Engineer: A binder at this site on nucleotide-binding protein Hore_15880, from the Terrabacteria group, faces three kinds of chemistry: a strand edge offering backbone hydrogen bonds, a hydrophobic patch and an acidic stretch of helix.

The target is: MQFLIVTGMSGAGKSVALNFFEDMGFFCIDNLPPALISKFAELCLHSELDKIAVVSDIRGREFFNALFSELSSLEKRGIDYEILFLEASDEVLIRRYKETRRRHPLDEEGRVLDAIRKERHLLEEIKGKANKIIDTSKLSKQELNHELKKVYSSYFIGKQSMSVTIISFGYKYGIPMDADLVFDVRFLPNPYYVRSLKERTGEETVVQDYILKWPVTQKFYKRFFDMMDFLLPEYSREGKSHFTIAIGCTGGKHRSVTTAIKLKEFLLSKGYHVVVEHKDISK

The starting minibinder is: GKLGPIIITLDIEDENGIKFTMKARYFPELTIDQVLKLYKKKFEVVNELLLNNYGPIRVLGLEVKDEKGNAPELKRRVFEMVMKIIQ

How do they meet?

Analyst: The binder's second strand pairs with the target's strand, and its first helix covers the patch. All structures and binding outcomes here are computed, not measured.

Engineer: Is a candidate with binder Arg25 to Ser and Phe27 to Asp an improvement or a regression?

Analyst: A large predicted improvement, so it becomes the baseline, the design we build on. Ser25 keeps the hydrogen bond to the backbone of target Glu22 but gives up arginine's salt bridge with Asp23. Binder position 27 has no steady contact either way, so the contacts don't explain the gain.

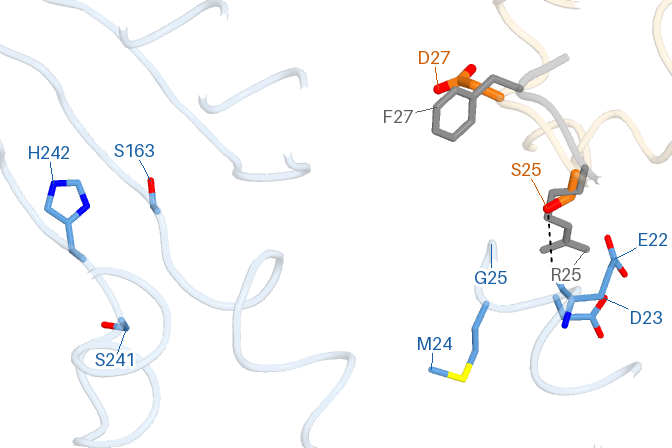
Arg25 to Ser and Phe27 to Asp near target Glu22, Asp23 and Gly25, with old side chains gray, new ones orange and target residues blue. These views use one predicted model apiece and draw its polar contacts as dashes; some don't hold up in repeat predictions, and the text doesn't count them.

Engineer: How would binding shift if the binder took on Ile18 to His and Asp27 to Phe?

Analyst: It is predicted not to shift, and the baseline stays. His18 loses a faint contact with target Pro33, while binder Phe27 settles against target Gly271.

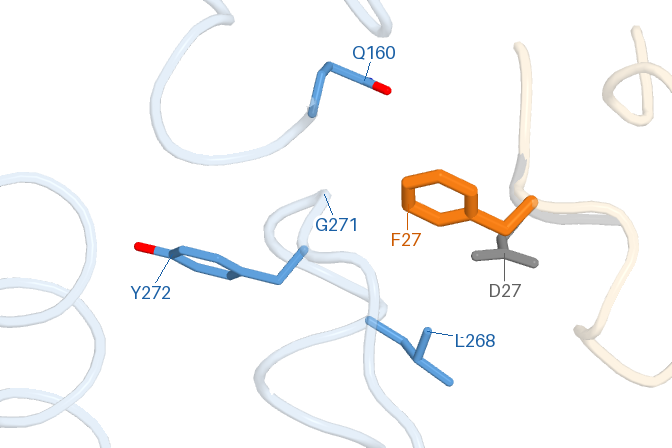
Asp27 to Phe, with target Leu268, Gly271 and Tyr272.

Engineer: What do you predict for Leu50 to Phe and Tyr54 to Phe, in the binder's helix?

Analyst: Weaker predicted engagement. Both rings rest on target Leu36, and Phe54 still meets Pro33, but binder Asn53 loses its hydrogen bond to target Lys39. That loss may outweigh the added packing.

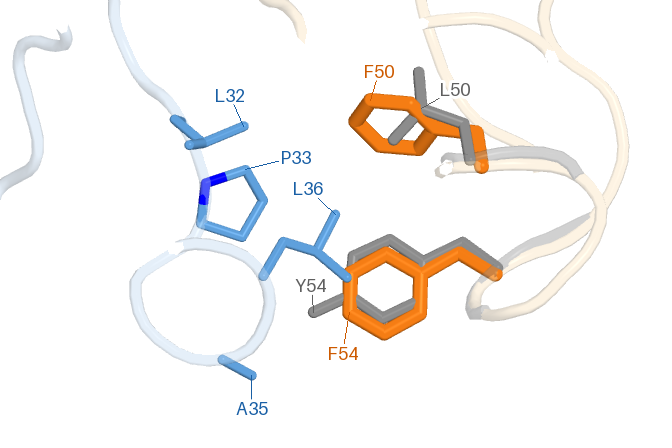
Leu50 to Phe and Tyr54 to Phe, with target Pro33 and Leu36.

Engineer: Is Phe20 to Met with Asp27 to Phe better or worse than the baseline?

Analyst: Better, by prediction, and both replacements carry forward. In the baseline, Phe20 on the pairing strand reaches only target Pro33, whereas Met20 also reaches Leu32. A flexible hydrophobic chain may fit this loop better than a rigid ring. Binder Phe27 makes no steady contact here, though its contribution isn't separated out.

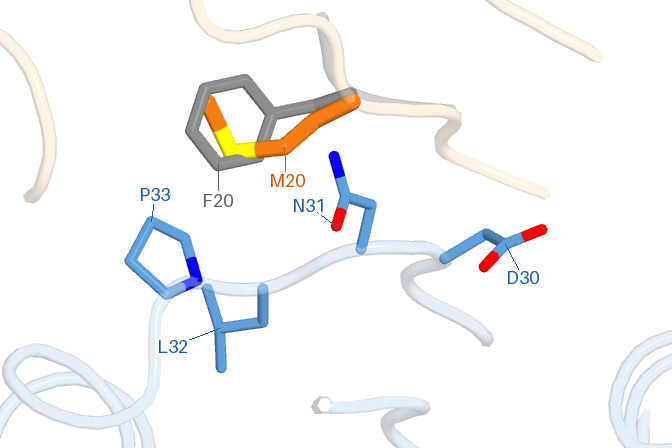
Phe20 to Met, with target Leu32 and Pro33.

Engineer: What happens to binding with Ile18 to His, Lys23 to Tyr and Glu67 to Ser?

Analyst: No change is expected, so none is kept. His18 hydrogen-bonds to the backbone of target Asn31 and leans on Pro33. Tyr23 trades a hydrogen bond to target Asn19 for packing against Leu18 and Cys28, with strand pairing intact. Binder position 67 stays clear of the target. Gains and losses may cancel.

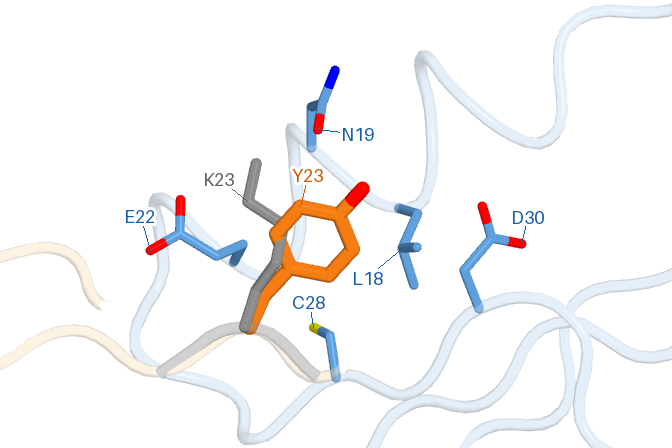
Lys23 to Tyr, with target Leu18, Asn19, Glu22 and Cys28.

Engineer: Predict the consequence of Lys19 to Leu and Lys41 to Phe.

Analyst: Far weaker engagement is expected. In the binder's helix, Lys41 donates a hydrogen bond to the backbone of target Ser47, which a phenyl ring cannot do. Binder position 19 also loses its backbone bond to target Asn31, and packing on target Ile29 and Phe40 thins.

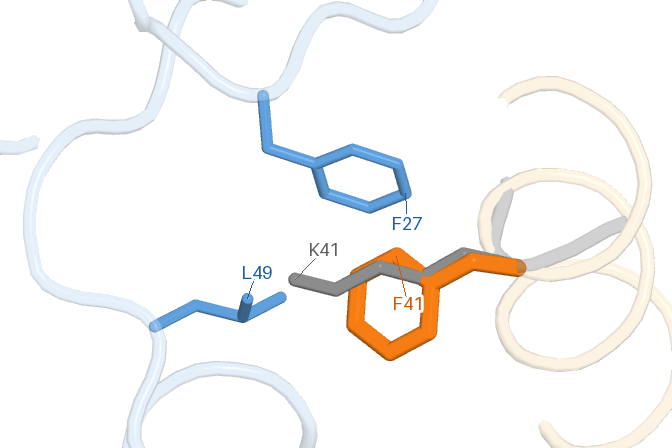
Lys41 to Phe, with target Phe27 and Leu49.

Engineer: Does Glu29 to Asp with Leu50 to Ile improve binding or set it back?

Analyst: Neither; it is predicted to perform on par, and the baseline stands. Both replacements are conservative and peripheral: binder Asp29 only grazes target Lys264, and Ile50, like leucine, just brushes target Leu36.

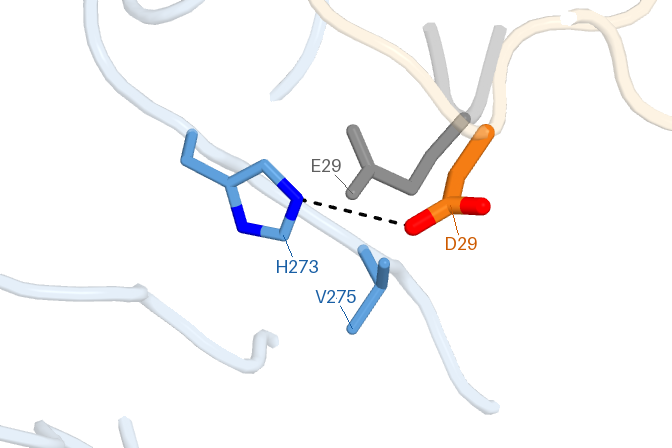
Glu29 to Asp, with target His273 and Val275.

Engineer: How would binding respond to Met20 to Gln and Glu48 to Gln?

Analyst: It is predicted to weaken sharply. Gln20 merely skims the target loop where methionine packs against Leu32 and Pro33, and Gln48 loosens the contact with target Leu43. Binder Met22 also loses target Ile29. A polar amide plausibly suits those hydrophobic loop residues poorly.

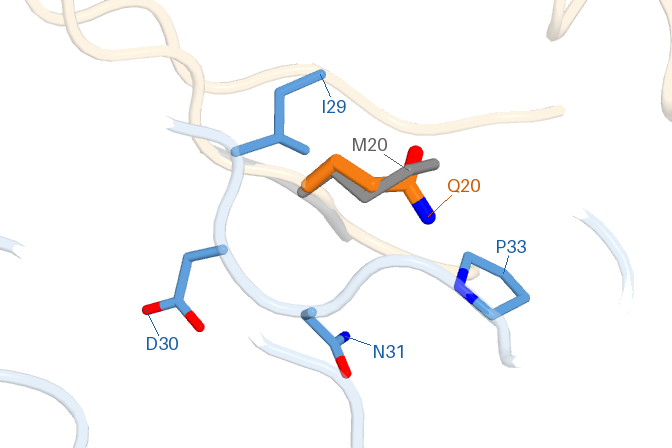
Met20 to Gln, with target Ile29, Asp30, Asn31 and Pro33.

Engineer: What should follow from Val46 to Ala and Glu48 to Leu?

Analyst: Much weaker predicted engagement. Val46 in the binder's helix sits against target Phe27 and Phe40. Alanine reaches neither, probably leaving a hollow in the hydrophobic interface. Leu48, though greasier than glutamate, makes less contact with target Leu43.

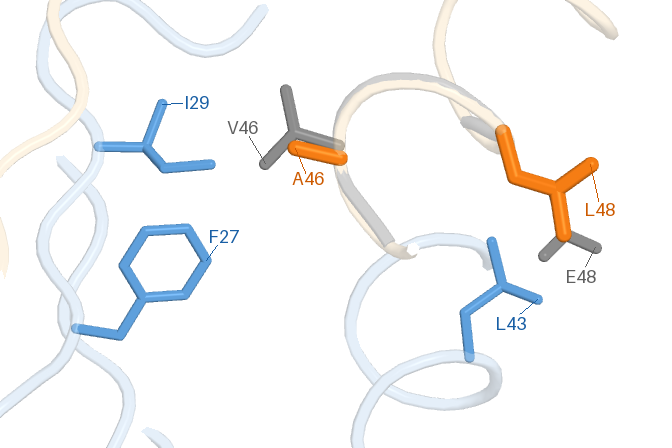
Val46 to Ala and Glu48 to Leu, with target Phe27, Ile29 and Leu43.

Engineer: Is a binder with Met20 to His and Leu49 to Phe an improvement or a regression?

Analyst: A large predicted regression. His20 hydrogen-bonds to the backbone of target Asp30 and Asn31 but abandons Leu32 and Pro33. Phe49 gains target Leu32 and loses Leu43, while binder Val45 comes off target Phe40. The new polar bonds apparently cannot compensate for the rearranged packing.

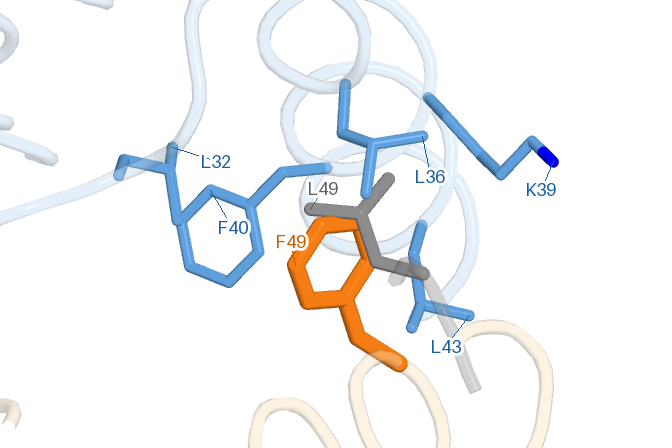
Binder Leu49 to Phe, with target Leu32, Leu36, Lys39, Phe40 and Leu43.

Engineer: How would binding shift with Ser25 to Ala, Val45 to Ile and Leu50 to Tyr?

Analyst: It is expected to weaken greatly. Ala25 lacks the hydroxyl to bond with the backbone of target Glu22, and Tyr50 only grazes target Pro33. Ile45 touches more of the target, yet neighbouring Val46 loses target Phe27, so extra bulk may upset the helix's fit.

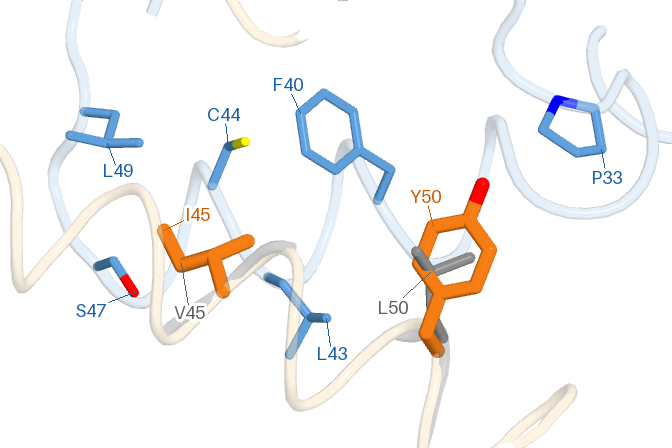
Val45 to Ile and Leu50 to Tyr, with target Pro33, Phe40, Leu43 and Cys44.

Engineer: What is the forecast for Gly4 to Pro, Lys23 to Tyr and Leu38 to Glu?

Analyst: No predicted change in engagement, so the baseline holds. Tyr23 again swaps target Asn19 for Leu18 and Cys28, Pro4 brushes target Asp23, and Glu38 has no lasting contact. Binder Lys41 loses its contacts, perhaps offset by new ones such as a hydrogen bond from binder Gln34 to target Glu265.

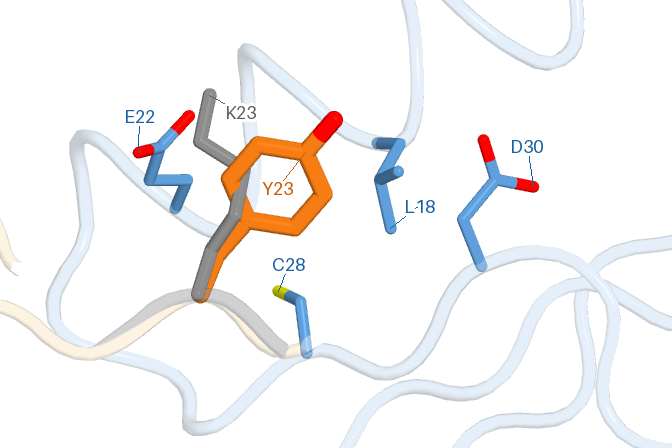
Lys23 to Tyr, with target Leu18, Glu22 and Cys28.

Engineer: Is a candidate with Met20 to Asn and Asn53 to Trp an improvement or a regression?

Analyst: A large predicted regression. In the baseline, Met20 lies against target Leu32 and Pro33, while Asn53 touches target Leu36 and bonds to Lys39. This candidate cannot be placed reliably on the target, so its contacts offer no explanation.

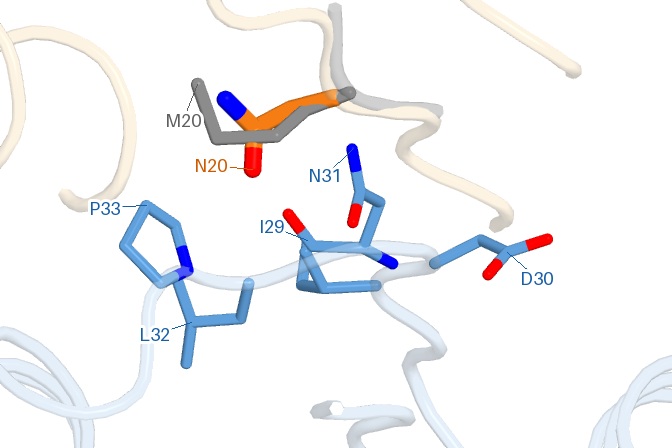
Met20 to Asn, laid onto the baseline's pose, with target Asn31, Leu32 and Pro33.

Engineer: Does Lys19 to Leu with Tyr54 to Met come out ahead or behind?

Analyst: Level in the predictions, and it isn't adopted. Met54 keeps target Leu36 but lets go of Pro33. This time Leu19 retains the bond to target Asn31, which uses the binder's backbone and needs no lysine. That points to Phe41, or the combination, in the earlier drop with Leu19.

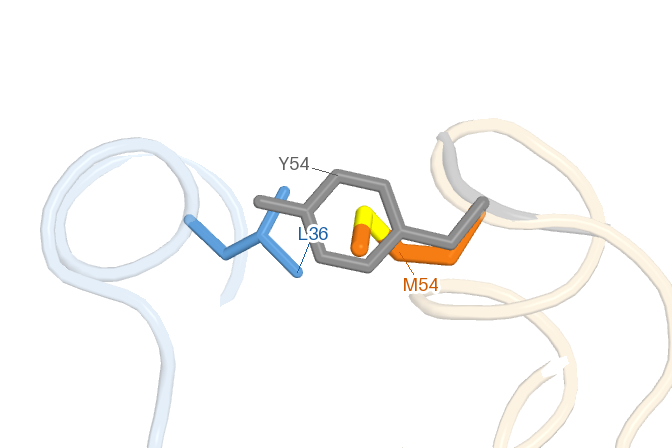
Tyr54 to Met, with target Leu36.

Engineer: Predict the consequence of Met20 to Leu and Asn53 to Trp.

Analyst: Weaker engagement is expected. Leu20 is still hydrophobic but meets target Ile29 instead of Leu32 and Pro33, so shape may matter too. Trp53 keeps target Leu36 and loses the hydrogen bond to Lys39. Either replacement could be responsible.

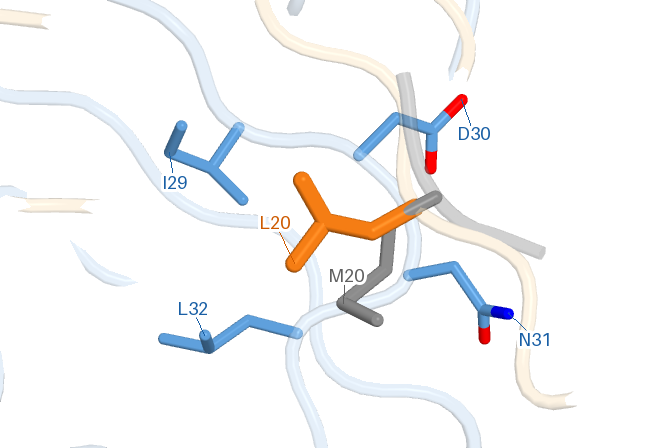
Met20 to Leu, with target Ile29, Asp30, Asn31 and Leu32.

Engineer: How would binding shift if the binder took on Ile7 to Lys, Asp14 to Ala and Ile18 to His?

Analyst: It is predicted to strengthen, and all three enter the baseline. On the binder's first strand, Lys7 keeps the contact with target Glu22 and adds a salt bridge to Asp23, while position 14 stays off the interface. His18 bonds to the backbone of target Asn31 and rests on Pro33, which Met20 releases. Both earlier His18 candidates are on par, so the positive charge beside the acidic helix is a plausible contributor, though no candidate isolates it.

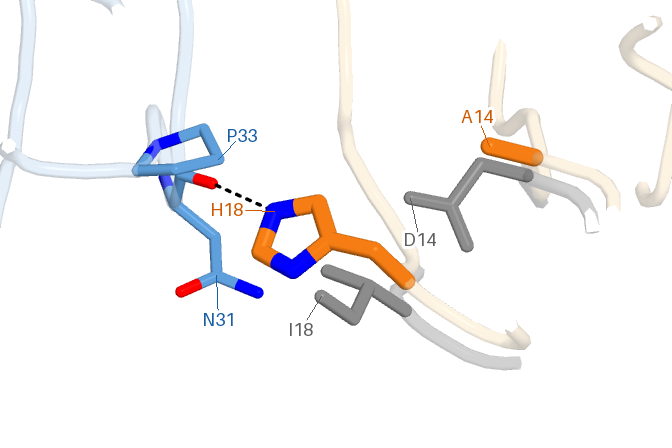
Ile18 to His and Asp14 to Ala, with target Asn31 and Pro33.

Engineer: Is a binder with Phe27 to Asn, Glu29 to Asp and Asp66 to Ser an improvement or a regression?

Analyst: Neither; it is predicted to perform on par, so the baseline stays. Asn27 trades target His273 for contact with Leu268 and a hydrogen bond to the backbone of Tyr272. Asp29 grazes target Leu268 and Val274, and position 66 stays clear. These binder loop positions appear to matter little here.

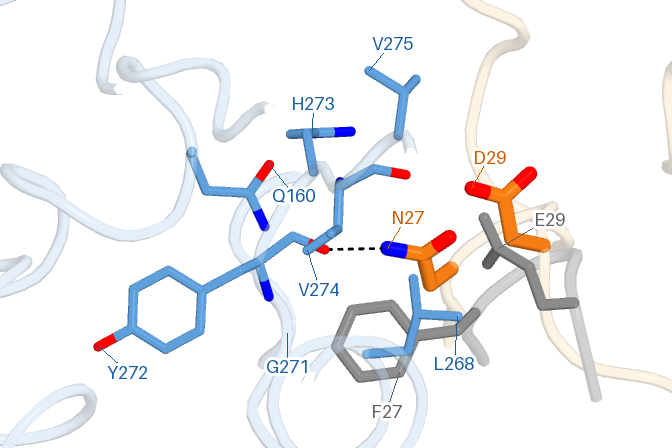
Phe27 to Asn and Glu29 to Asp, with target Leu268, Tyr272, His273 and Val274.

Engineer: Which candidate ranks best overall?

Analyst: The one carrying Ile7 to Lys, Asp14 to Ala, Ile18 to His, Phe20 to Met and Arg25 to Ser. It is predicted to bind far better than the start, with a confidently modelled interface.

Its sequence is: GKLGPIKITLDIEAENGHKMTMKASYFPELTIDQVLKLYKKKFEVVNELLLNNYGPIRVLGLEVKDEKGNAPELKRRVFEMVMKIIQ

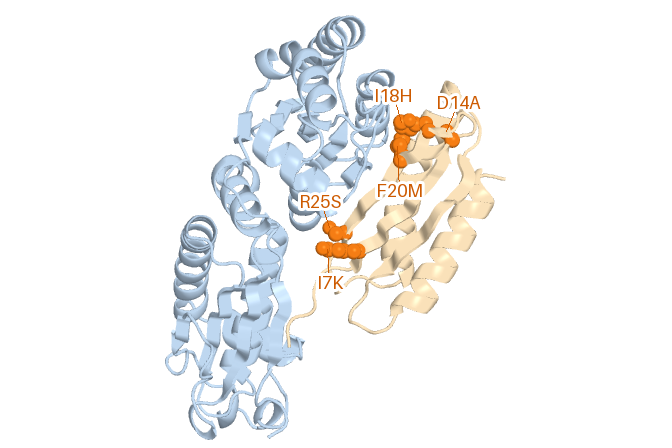
The final complex, with the target pale blue, the binder pale orange and side chains that differ from the start as orange spheres.

Engineer: So what does this target want from a binder?

Analyst: The predictions favor a strand whose backbone bonds to target Cys28, Asp30 and Asn31, with flexible, hydrophobic Met20 against target Leu32 and Met22 over target Phe27 and Ile29. In the binder's helix, they favor the aliphatic Val45, Val46 and Leu49 covering target Phe27, Leu36, Phe40 and Leu43, flanked by hydrogen bonds from binder Lys41 and Asn53. Beside target Glu22 and Asp23, the favored arrangement is a positive charge at binder position 7 and a small hydroxyl side chain at 25.

They disfavor candidates with polar residues or leucine at binder position 20, alanine at 46, or added bulk at 41, 45, 49, 50 or 53. Those replacements all come in combinations, so each warning is an inference.